Researcher: The target is an MmcQ/YjbR family DNA-binding protein from Brevundimonas sp.: MTRDQMFACALEQPGAEDSTLHGGRCVRVRGHWIVNDSREPDALALALDHATVAFLMETEPAAYFQTPHFHGWPAVLVRYGVADPGRLREQIEKAWARRATKAQRRARGMD

The starting design is a 73-residue minibinder: SEEELSPAERLELLLLFIDFAADWISDPDFSEADRRLAREVIRRLEEEAAEVEDEEERERAQRRLRRLRRRLQ

Backbone model:
């Protein structure tokens, strides 16, 4: 998935808003970012729970990583064009679900 | 790439992660485990902020980090 495809996937989610943060593109849900331009030239930041971050980095380290600034954060960097698009779409939807309302999650069967 | 950063680039990165921390601490699912991790992250950002050469920017960043640390009490 390219940078543009990741942002498009995030913006398809209910209540997702296109925004900026420190000059980078940022998609927010209820004011909280889910996908953000990183300082890394070949990766985007994705907001996920700590257990999911650890799992992705352990099982797919070529696609998912953290820089030292991200260590300990509920966020992972995703390299463009490496991860399986279907699985990455699932992770973007998971990032959305963490910020979504109960009603929005229920409408998707994700409560 | 985590290679050499200019002072301006380090400041930009610091300000970005202060904003990320504020977002994280405001997360509706913020847990006690998150609180412990966020305290450690804030400590590292405080160390970076102390290295900012411009006095005004340094003090501004330190004030923001103190507010975030108080929210973690």
């Amino acid at each position: 998935m390219t940078r543009d495809q990741m942002f498009a996937c995030a913006l398809e989610q209910p209540g997702a808003e296109d925004s900026t943060l420190h000059g980078g593109r940022c998609v927010r849900v209820r004011g909280h970012w889910i996908v953000n331009d990183s300082r890394e030239p070949d990766a985007l930041a994705l907001a996920l729970d700590h257990a999911t971050v650890a799992f992705l980095m352990e099982t797919e380290p070529a696609a998912y990583f953290q820089t030292p600034h991200f260590h300990g954060w509920p966020a992972v960097l995703v390299r463009y064009g490496v991860a399986d698009p279907g699985r990455l779409r699932e992770q973007i939807e998971k990032a959305w679900a963490r910020r979504a309302t109960k009603a929005q999650r229920r409408a998707r069967g994700m409560d | 790439s985590e290679e050499e950063l200019s002072p301006a680039e380090r400041l930009e990165l610091l300000l970005l992660f202060i904003d990320f921390a504020a977002d994280w601490i405001s997360d509706p699912d913020f847990s006690e485990a998150d609180r412990r991790l966020a305290r450690e992250v804030i400590r590292r950002l405080e160390e970076e902020a102390a290295e900012v050469e411009d006095e005004e920017e340094r003090e501004r960043a330190q004030r923001r980090l103190r507010r975030l640390r108080r929210r973690l009490q």

How does it sit?

Modeller: All structures and binding effects here are computed, not measured. The binder's first helix lays Leu13, Leu16, Phe17, Phe20 and Trp24 across a largely aromatic target surface that includes Trp33, His69, Phe70 and Trp73. Binder Asp23 and Asp27 pair with target Arg99. The second helix runs past target His50, Trp73, His71 and His69.

Researcher: The first round edits the binder with Glu48Val. Tighter or looser binding?

Modeller: Looser, as predicted. Glu48, in the second helix, hydrogen-bonds to target His69. Valine cannot, and finds no lasting contact, which probably explains the loss. The starting design remains the parent, the best so far.

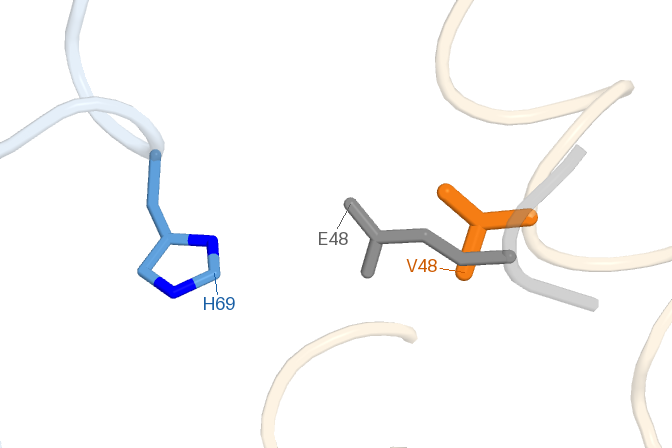
Glu48Val near target His69, with the old side chain gray, the new one orange and target residues blue. Throughout, dashed lines are the polar contacts of just the one model drawn; only those that persist from model to model count as bonds in the text.

Researcher: How do Glu2Tyr, Leu16Phe and Glu48Gln together affect the thermodynamic favourability of binding?

Modeller: It goes down in the prediction. Position 2 loses its hydrogen bond to target Thr67, position 16 loses target Leu21, and Gln48 lets go of target His69. Binder Asp23 also loses its salt bridge. No single edit can be blamed, and none is kept.

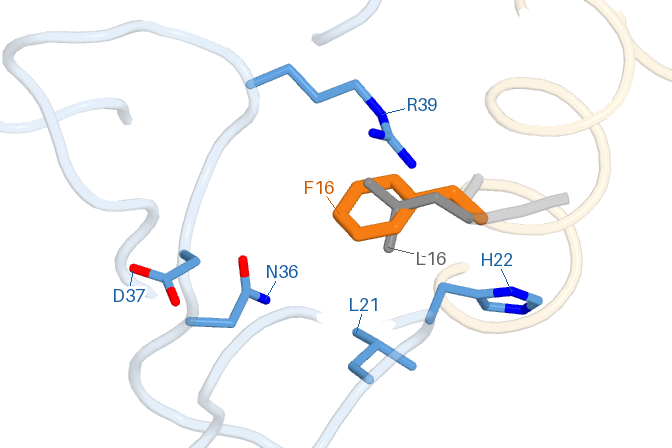
Leu16Phe near target Leu21, His22 and Arg39.

Researcher: Do Glu12Asp, Leu15Glu and Leu37Arg bring a gain of affinity?

Modeller: Yes, predicted affinity improves. In the first helix, Glu12 only grazed target Arg39, whereas Asp12 forms a salt bridge with it. Glu15 rests against target His22, replacing a backbone hydrogen bond, and Arg37 keeps leucine's contact with target His50. The charge pair may help, but the edits share the credit and together make the new parent.

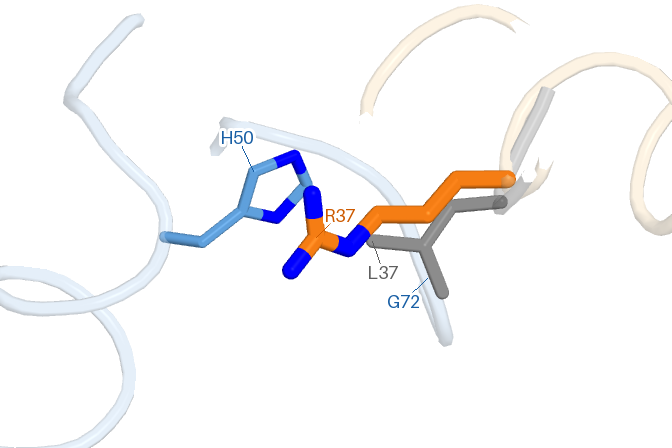
Leu37Arg near target His50 and Gly72.

Researcher: Tighter or looser after Leu5Arg?

Modeller: Looser, in the model, so it is dropped. Leu5, in a loop, had no lasting target contact, while arginine forms a salt bridge with target Glu40. Binder Asp19 loses target Leu21, but the contacts don't clearly explain the decline.

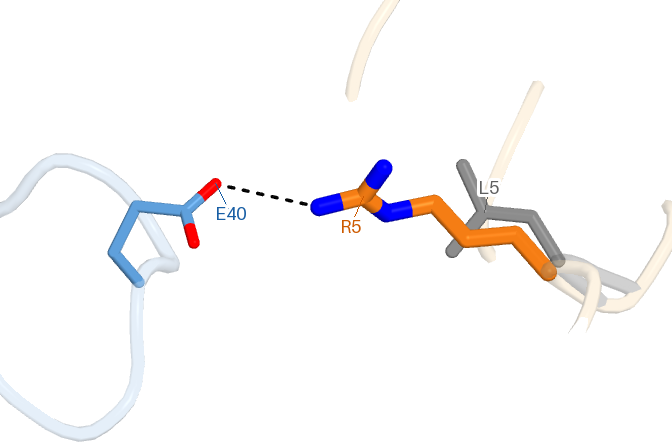
Leu5Arg near target Glu40.

Researcher: What do Glu15Gln, Ser26Gly and Arg37Val do to the favourability of binding?

Modeller: The computed favourability falls, and the parent stays. Gln15 still meets target His22, and position 26 still just brushes target His32. Position 37 shifts from target His50 to Gly72. That shift could matter, as could glycine loosening the first helix.

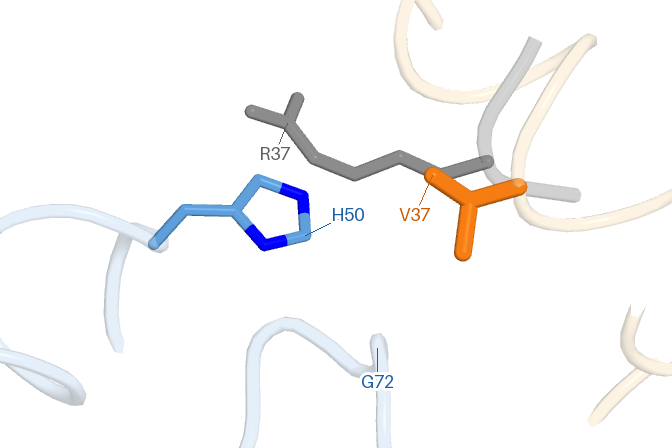
Arg37Val near target His50 and Gly72.

Researcher: Is Leu13Ala a gain-of-affinity edit?

Modeller: No, it sharply reduces predicted affinity and is discarded. Leu13 lies against target Arg39 and His69, while alanine hardly reaches His69 and misses Arg39. A methyl group seems too small to fill that space.

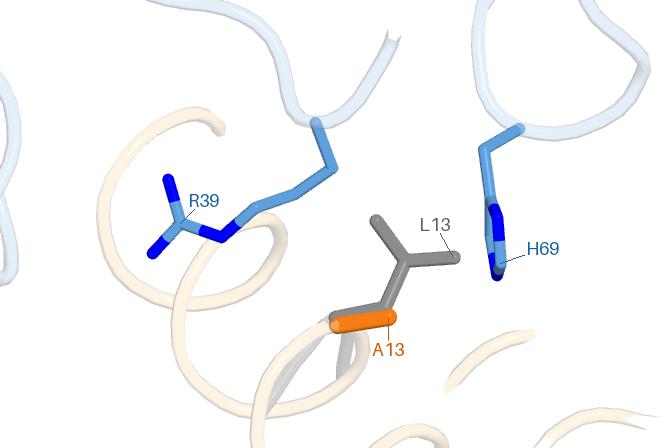
Leu13Ala near target Arg39 and His69.

Researcher: Does Arg44Asn tighten or loosen binding?

Modeller: It is predicted to loosen it greatly. Arg44 reaches from the second helix to lean on target His71 and hydrogen-bond to its backbone. Asparagine, apparently too short, holds nothing, and binder Phe20 also loses target Trp33. Arginine stays.

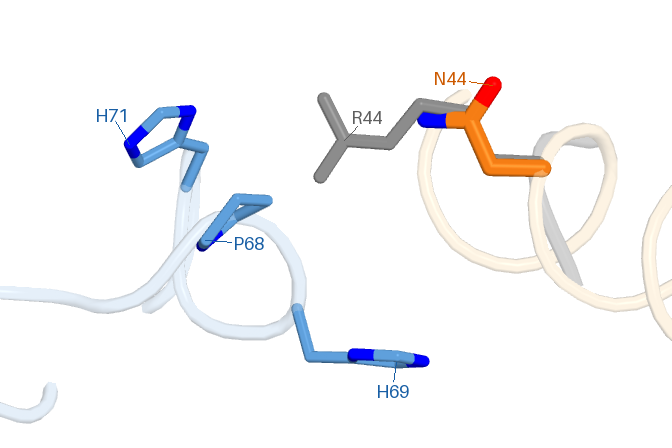
Arg44Asn near target Pro68, His69 and His71.

Researcher: How is the favourability of binding affected by Phe20Met?

Modeller: It goes up in the model, giving a new parent. Methionine keeps phenylalanine's contacts with target Leu21, Trp33, Phe70 and Trp73, giving up Asn36, while binder Leu16 regains target Leu21. A flexible hydrophobic chain may fit among those rings better than another rigid ring.

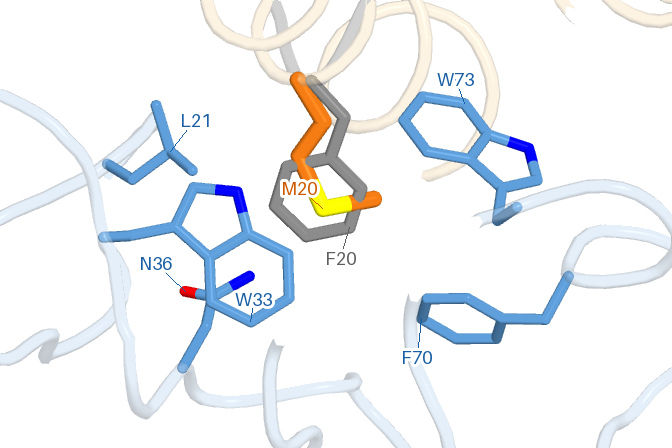
Phe20Met among target Leu21, Trp33, Asn36, Phe70 and Trp73.

Researcher: Does Leu13His gain affinity?

Modeller: No, predicted affinity is about unchanged, so leucine stays. Histidine touches target Arg39 and His69 just as leucine does, suggesting that filling this space matters more than being hydrophobic.

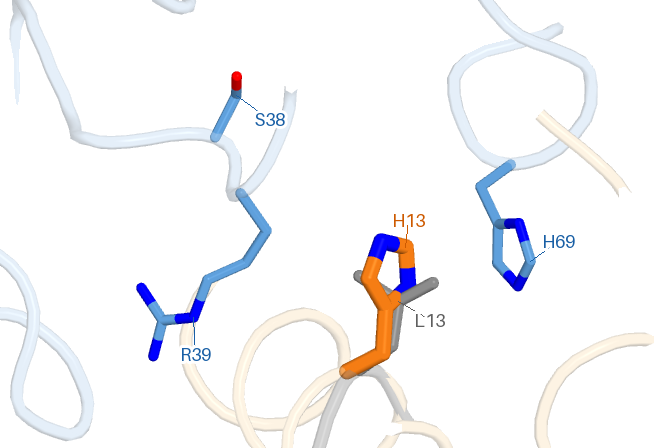
Leu13His near target Arg39 and His69.

Researcher: Tighter or looser with Leu13Thr, Asp27Thr and Arg44Tyr?

Modeller: Neither, really, in the prediction, and the parent stands. Thr13 keeps target His69 but loses Arg39. Thr27 trades the salt bridge with target Arg99 for contact with His32, and binder Asp29 takes over the bridge. Tyr44 leaves target His71 for Pro68 and His69, while binder Glu48 loses His69. Gains and losses may cancel.

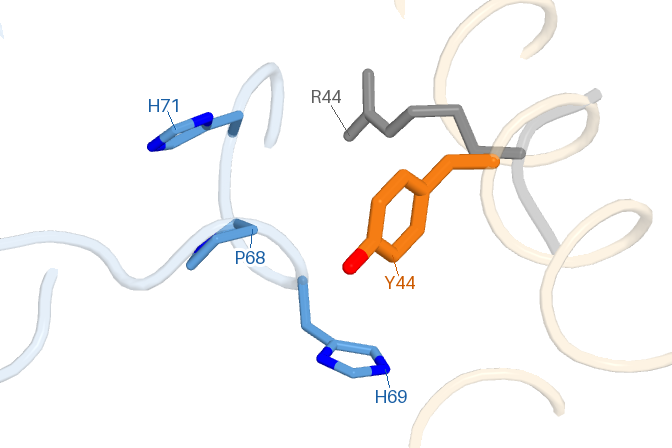
Arg44Tyr near target Pro68, His69 and His71.

Researcher: How does Arg37Pro affect the favourability of binding?

Modeller: The computed favourability hardly moves. Proline touches target His50 and Gly72, as arginine does in this parent, so the positive charge looks dispensable. The edit isn't kept.

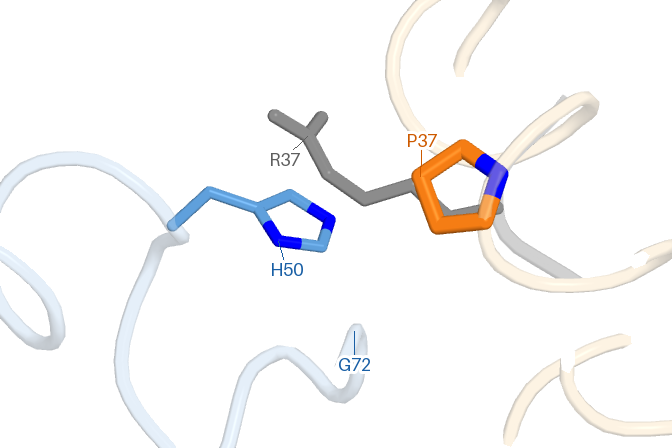
Arg37Pro near target His50 and Gly72.

Researcher: Is Phe17Tyr a gain-of-affinity edit?

Modeller: No, it reduces predicted affinity, so phenylalanine stays. Phe17 nestles against target His69, Phe70 and Trp73. Tyrosine loses Trp73, and binder Leu13 and Met20 each lose a contact. The added hydroxyl may disturb the fit among these rings.

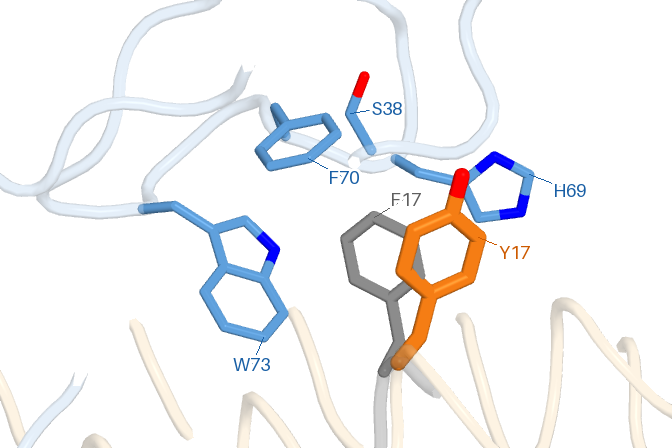
Phe17Tyr near target His69, Phe70 and Trp73.

Researcher: Tighter or looser after Asp19Tyr, Asp23Ser and Arg44Asn?

Modeller: Far looser, as modelled, and all are dropped. Tyr19 touches target Leu21 and His22 but loses aspartate's hydrogen bond to His22. Ser23 gives up a salt bridge with target Arg28 and hydrogen bonds to His32 and the Trp33 backbone. Asn44 again holds nothing. It was very costly alone, so the cost of the other two is unclear.

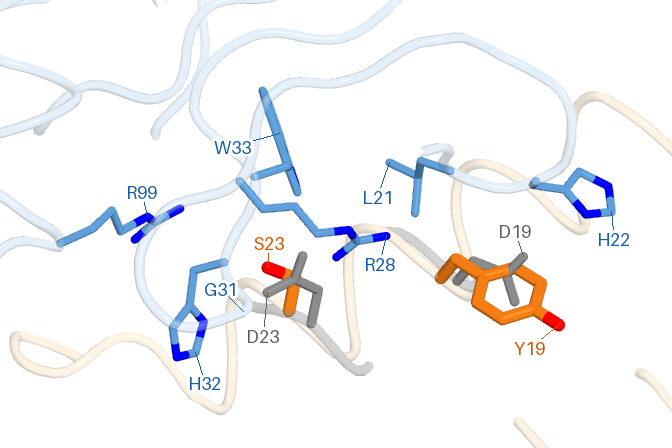
Asp23Ser and Asp19Tyr near target Leu21, His22, Arg28, His32 and Trp33.

Researcher: What does Arg37Phe do to the favourability of binding?

Modeller: It is essentially unaffected in the model, so arginine stays. The ring meets the same target His50 and Gly72, another sign that this position accepts varied chemistry.

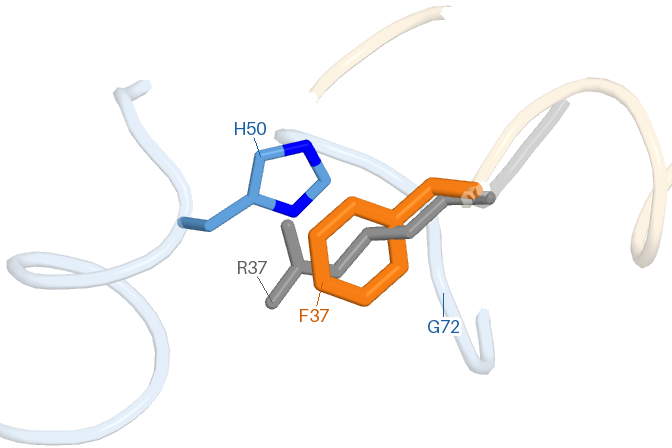
Arg37Phe near target His50 and Gly72.

Researcher: Does Arg44Met gain affinity?

Modeller: No, predicted affinity falls, and the parent stays. Methionine is long but cannot donate arginine's hydrogen bond to the backbone of target His71, and it only skims target Pro68. Length alone seems insufficient.

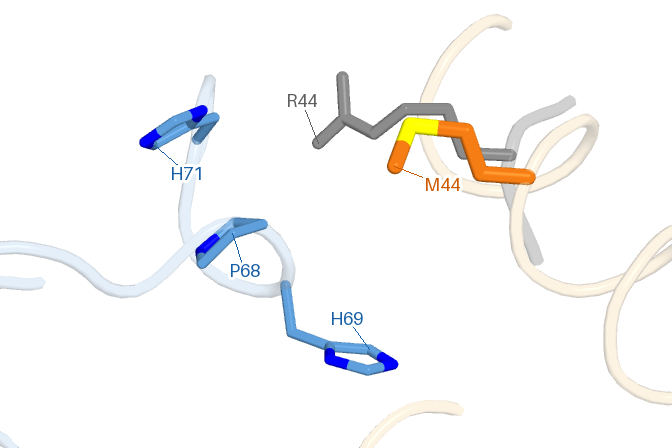
Arg44Met near target Pro68, His69 and His71.

Researcher: Do Phe17Tyr, Asp27Trp and Arg37Asn tighten or loosen binding?

Modeller: Neither, by the prediction, so none is kept. Tyr17 again loses target Trp73. Trp27 exchanges a salt bridge for broad contact with target His32, Pro74, Arg98 and Arg99. Asn37 keeps arginine's contacts and adds a hydrogen bond to the backbone of target Gly72. One or both may offset the tyrosine's cost.

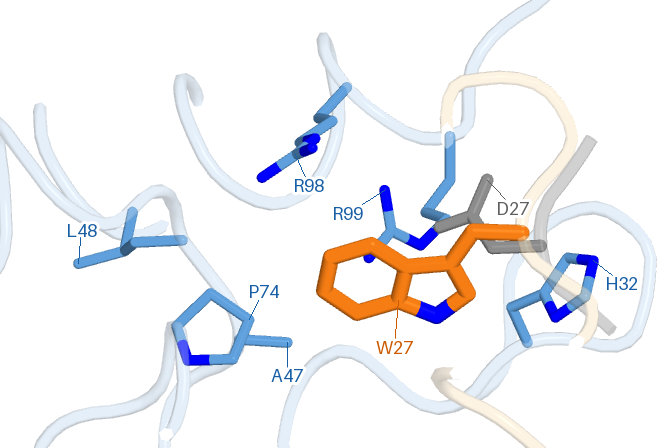
Asp27Trp near target His32, Pro74, Arg98 and Arg99.

Researcher: How is the favourability of binding affected by Leu16Glu?

Modeller: It is predicted to drop, so leucine stays. Leu16 touches target Leu21, His22 and Arg39. Glutamate forms a salt bridge with Arg39 but loses Leu21, and binder Glu15 loses target His22. The charge pair apparently doesn't repay those losses.

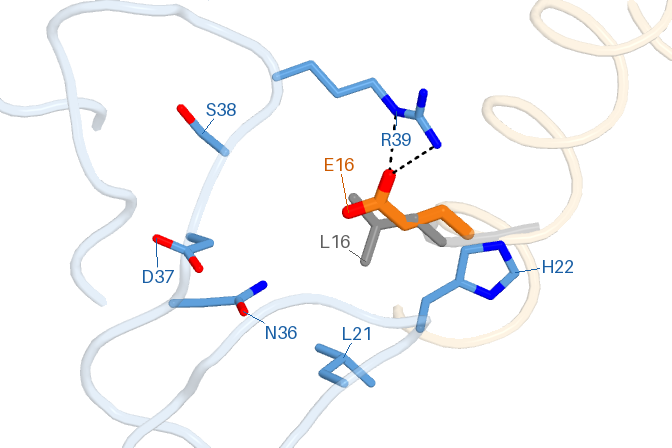
Leu16Glu near target Leu21, His22 and Arg39.

Researcher: Is Val41Pro a gain-of-affinity edit?

Modeller: Yes, predicted affinity improves, and this becomes the parent. Valine touched target Trp73, while proline covers both Gly72 and Trp73. Binder Asp23 also gains a salt bridge with target Arg99, and binder Trp24 reaches target His50. Proline often strains a helix, but here its compact ring may sit closer against the target loop.

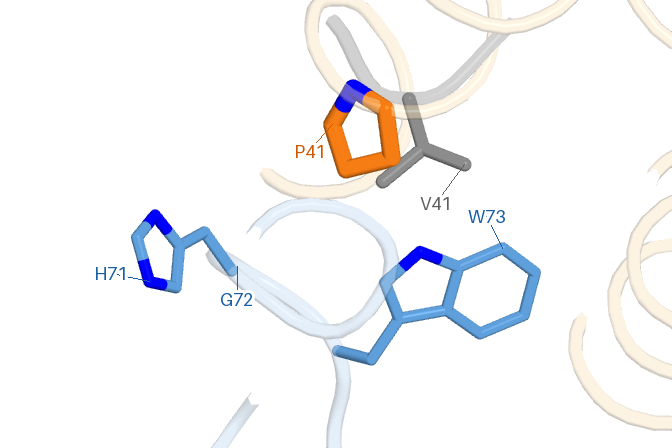
Val41Pro near target His71, Gly72 and Trp73.

Researcher: Tighter or looser with Leu13Tyr, Leu16Gln and Ala21Ile?

Modeller: Much looser, as predicted, so the parent stands. Tyr13 loses target His69. Gln16 trades target Arg39 for a hydrogen bond to the backbone of target Asp37, and Ile21 meets target Trp73 as alanine did. Binder Asp12 and Asp23 lose salt bridges with target Arg39 and Arg28, respectively. The edits may unseat the first helix, though their effects can't be separated.

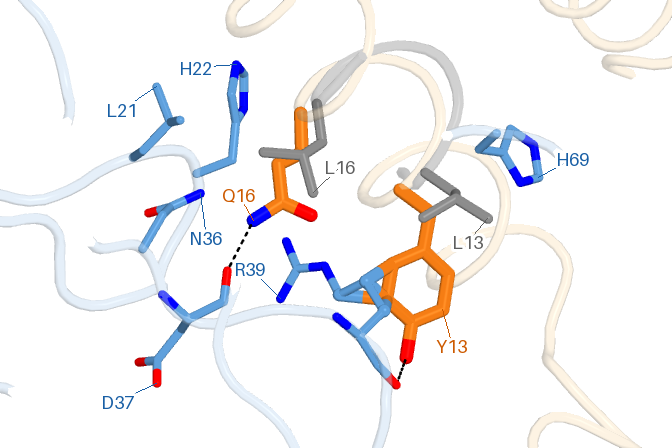
Leu16Gln and Leu13Tyr near target Leu21, His22, Asp37, Arg39 and His69.

Researcher: Which design is best overall?

Modeller: The one carrying Glu12Asp, Leu15Glu, Phe20Met, Leu37Arg and Val41Pro. Its interface is confidently modelled, and it is predicted to bind far better than the start: SEEELSPAERLDLLELFIDMAADWISDPDFSEADRRRAREPIRRLEEEAAEVEDEEERERAQRRLRRLRRRLQ

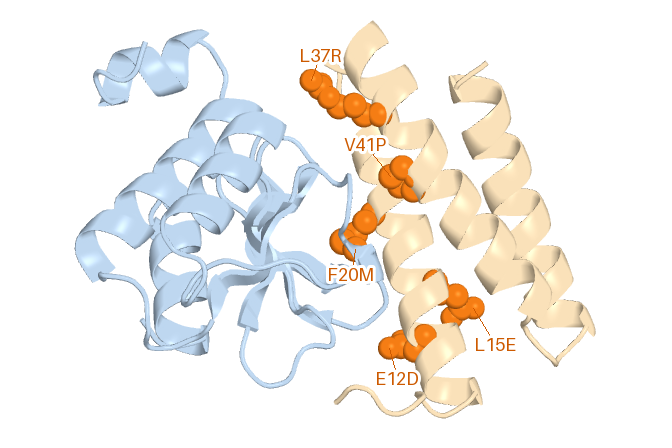
The final complex, with the target pale blue, the binder pale orange and side chains that differ from the start as orange spheres.

Researcher: So what does this target want from a binder?

Modeller: The predictions favor a hydrophobic face on the first helix: Leu16 against target Leu21, Phe17 and Met20 against target Phe70 and Trp73, and the unedited Trp24 beside them. Position 13 does well with leucine or histidine. Around that face, binder Asp12, Asp23 and Asp27 pair with target arginines, and binder Glu15 and Asp19 hydrogen-bond to target His22, though none of these was edited alone.

On the second helix, they favor Pro41 against target Gly72 and Trp73, Arg44 reaching the backbone of target His71, and Glu48 meeting target His69. Position 37 is permissive.

As single edits, they disfavor alanine at 13, glutamate at 16, tyrosine at 17, asparagine or methionine at 44, and valine at 48. Nor is an extra salt bridge enough in itself: those from positions 5 and 16 both come with weaker predicted binding.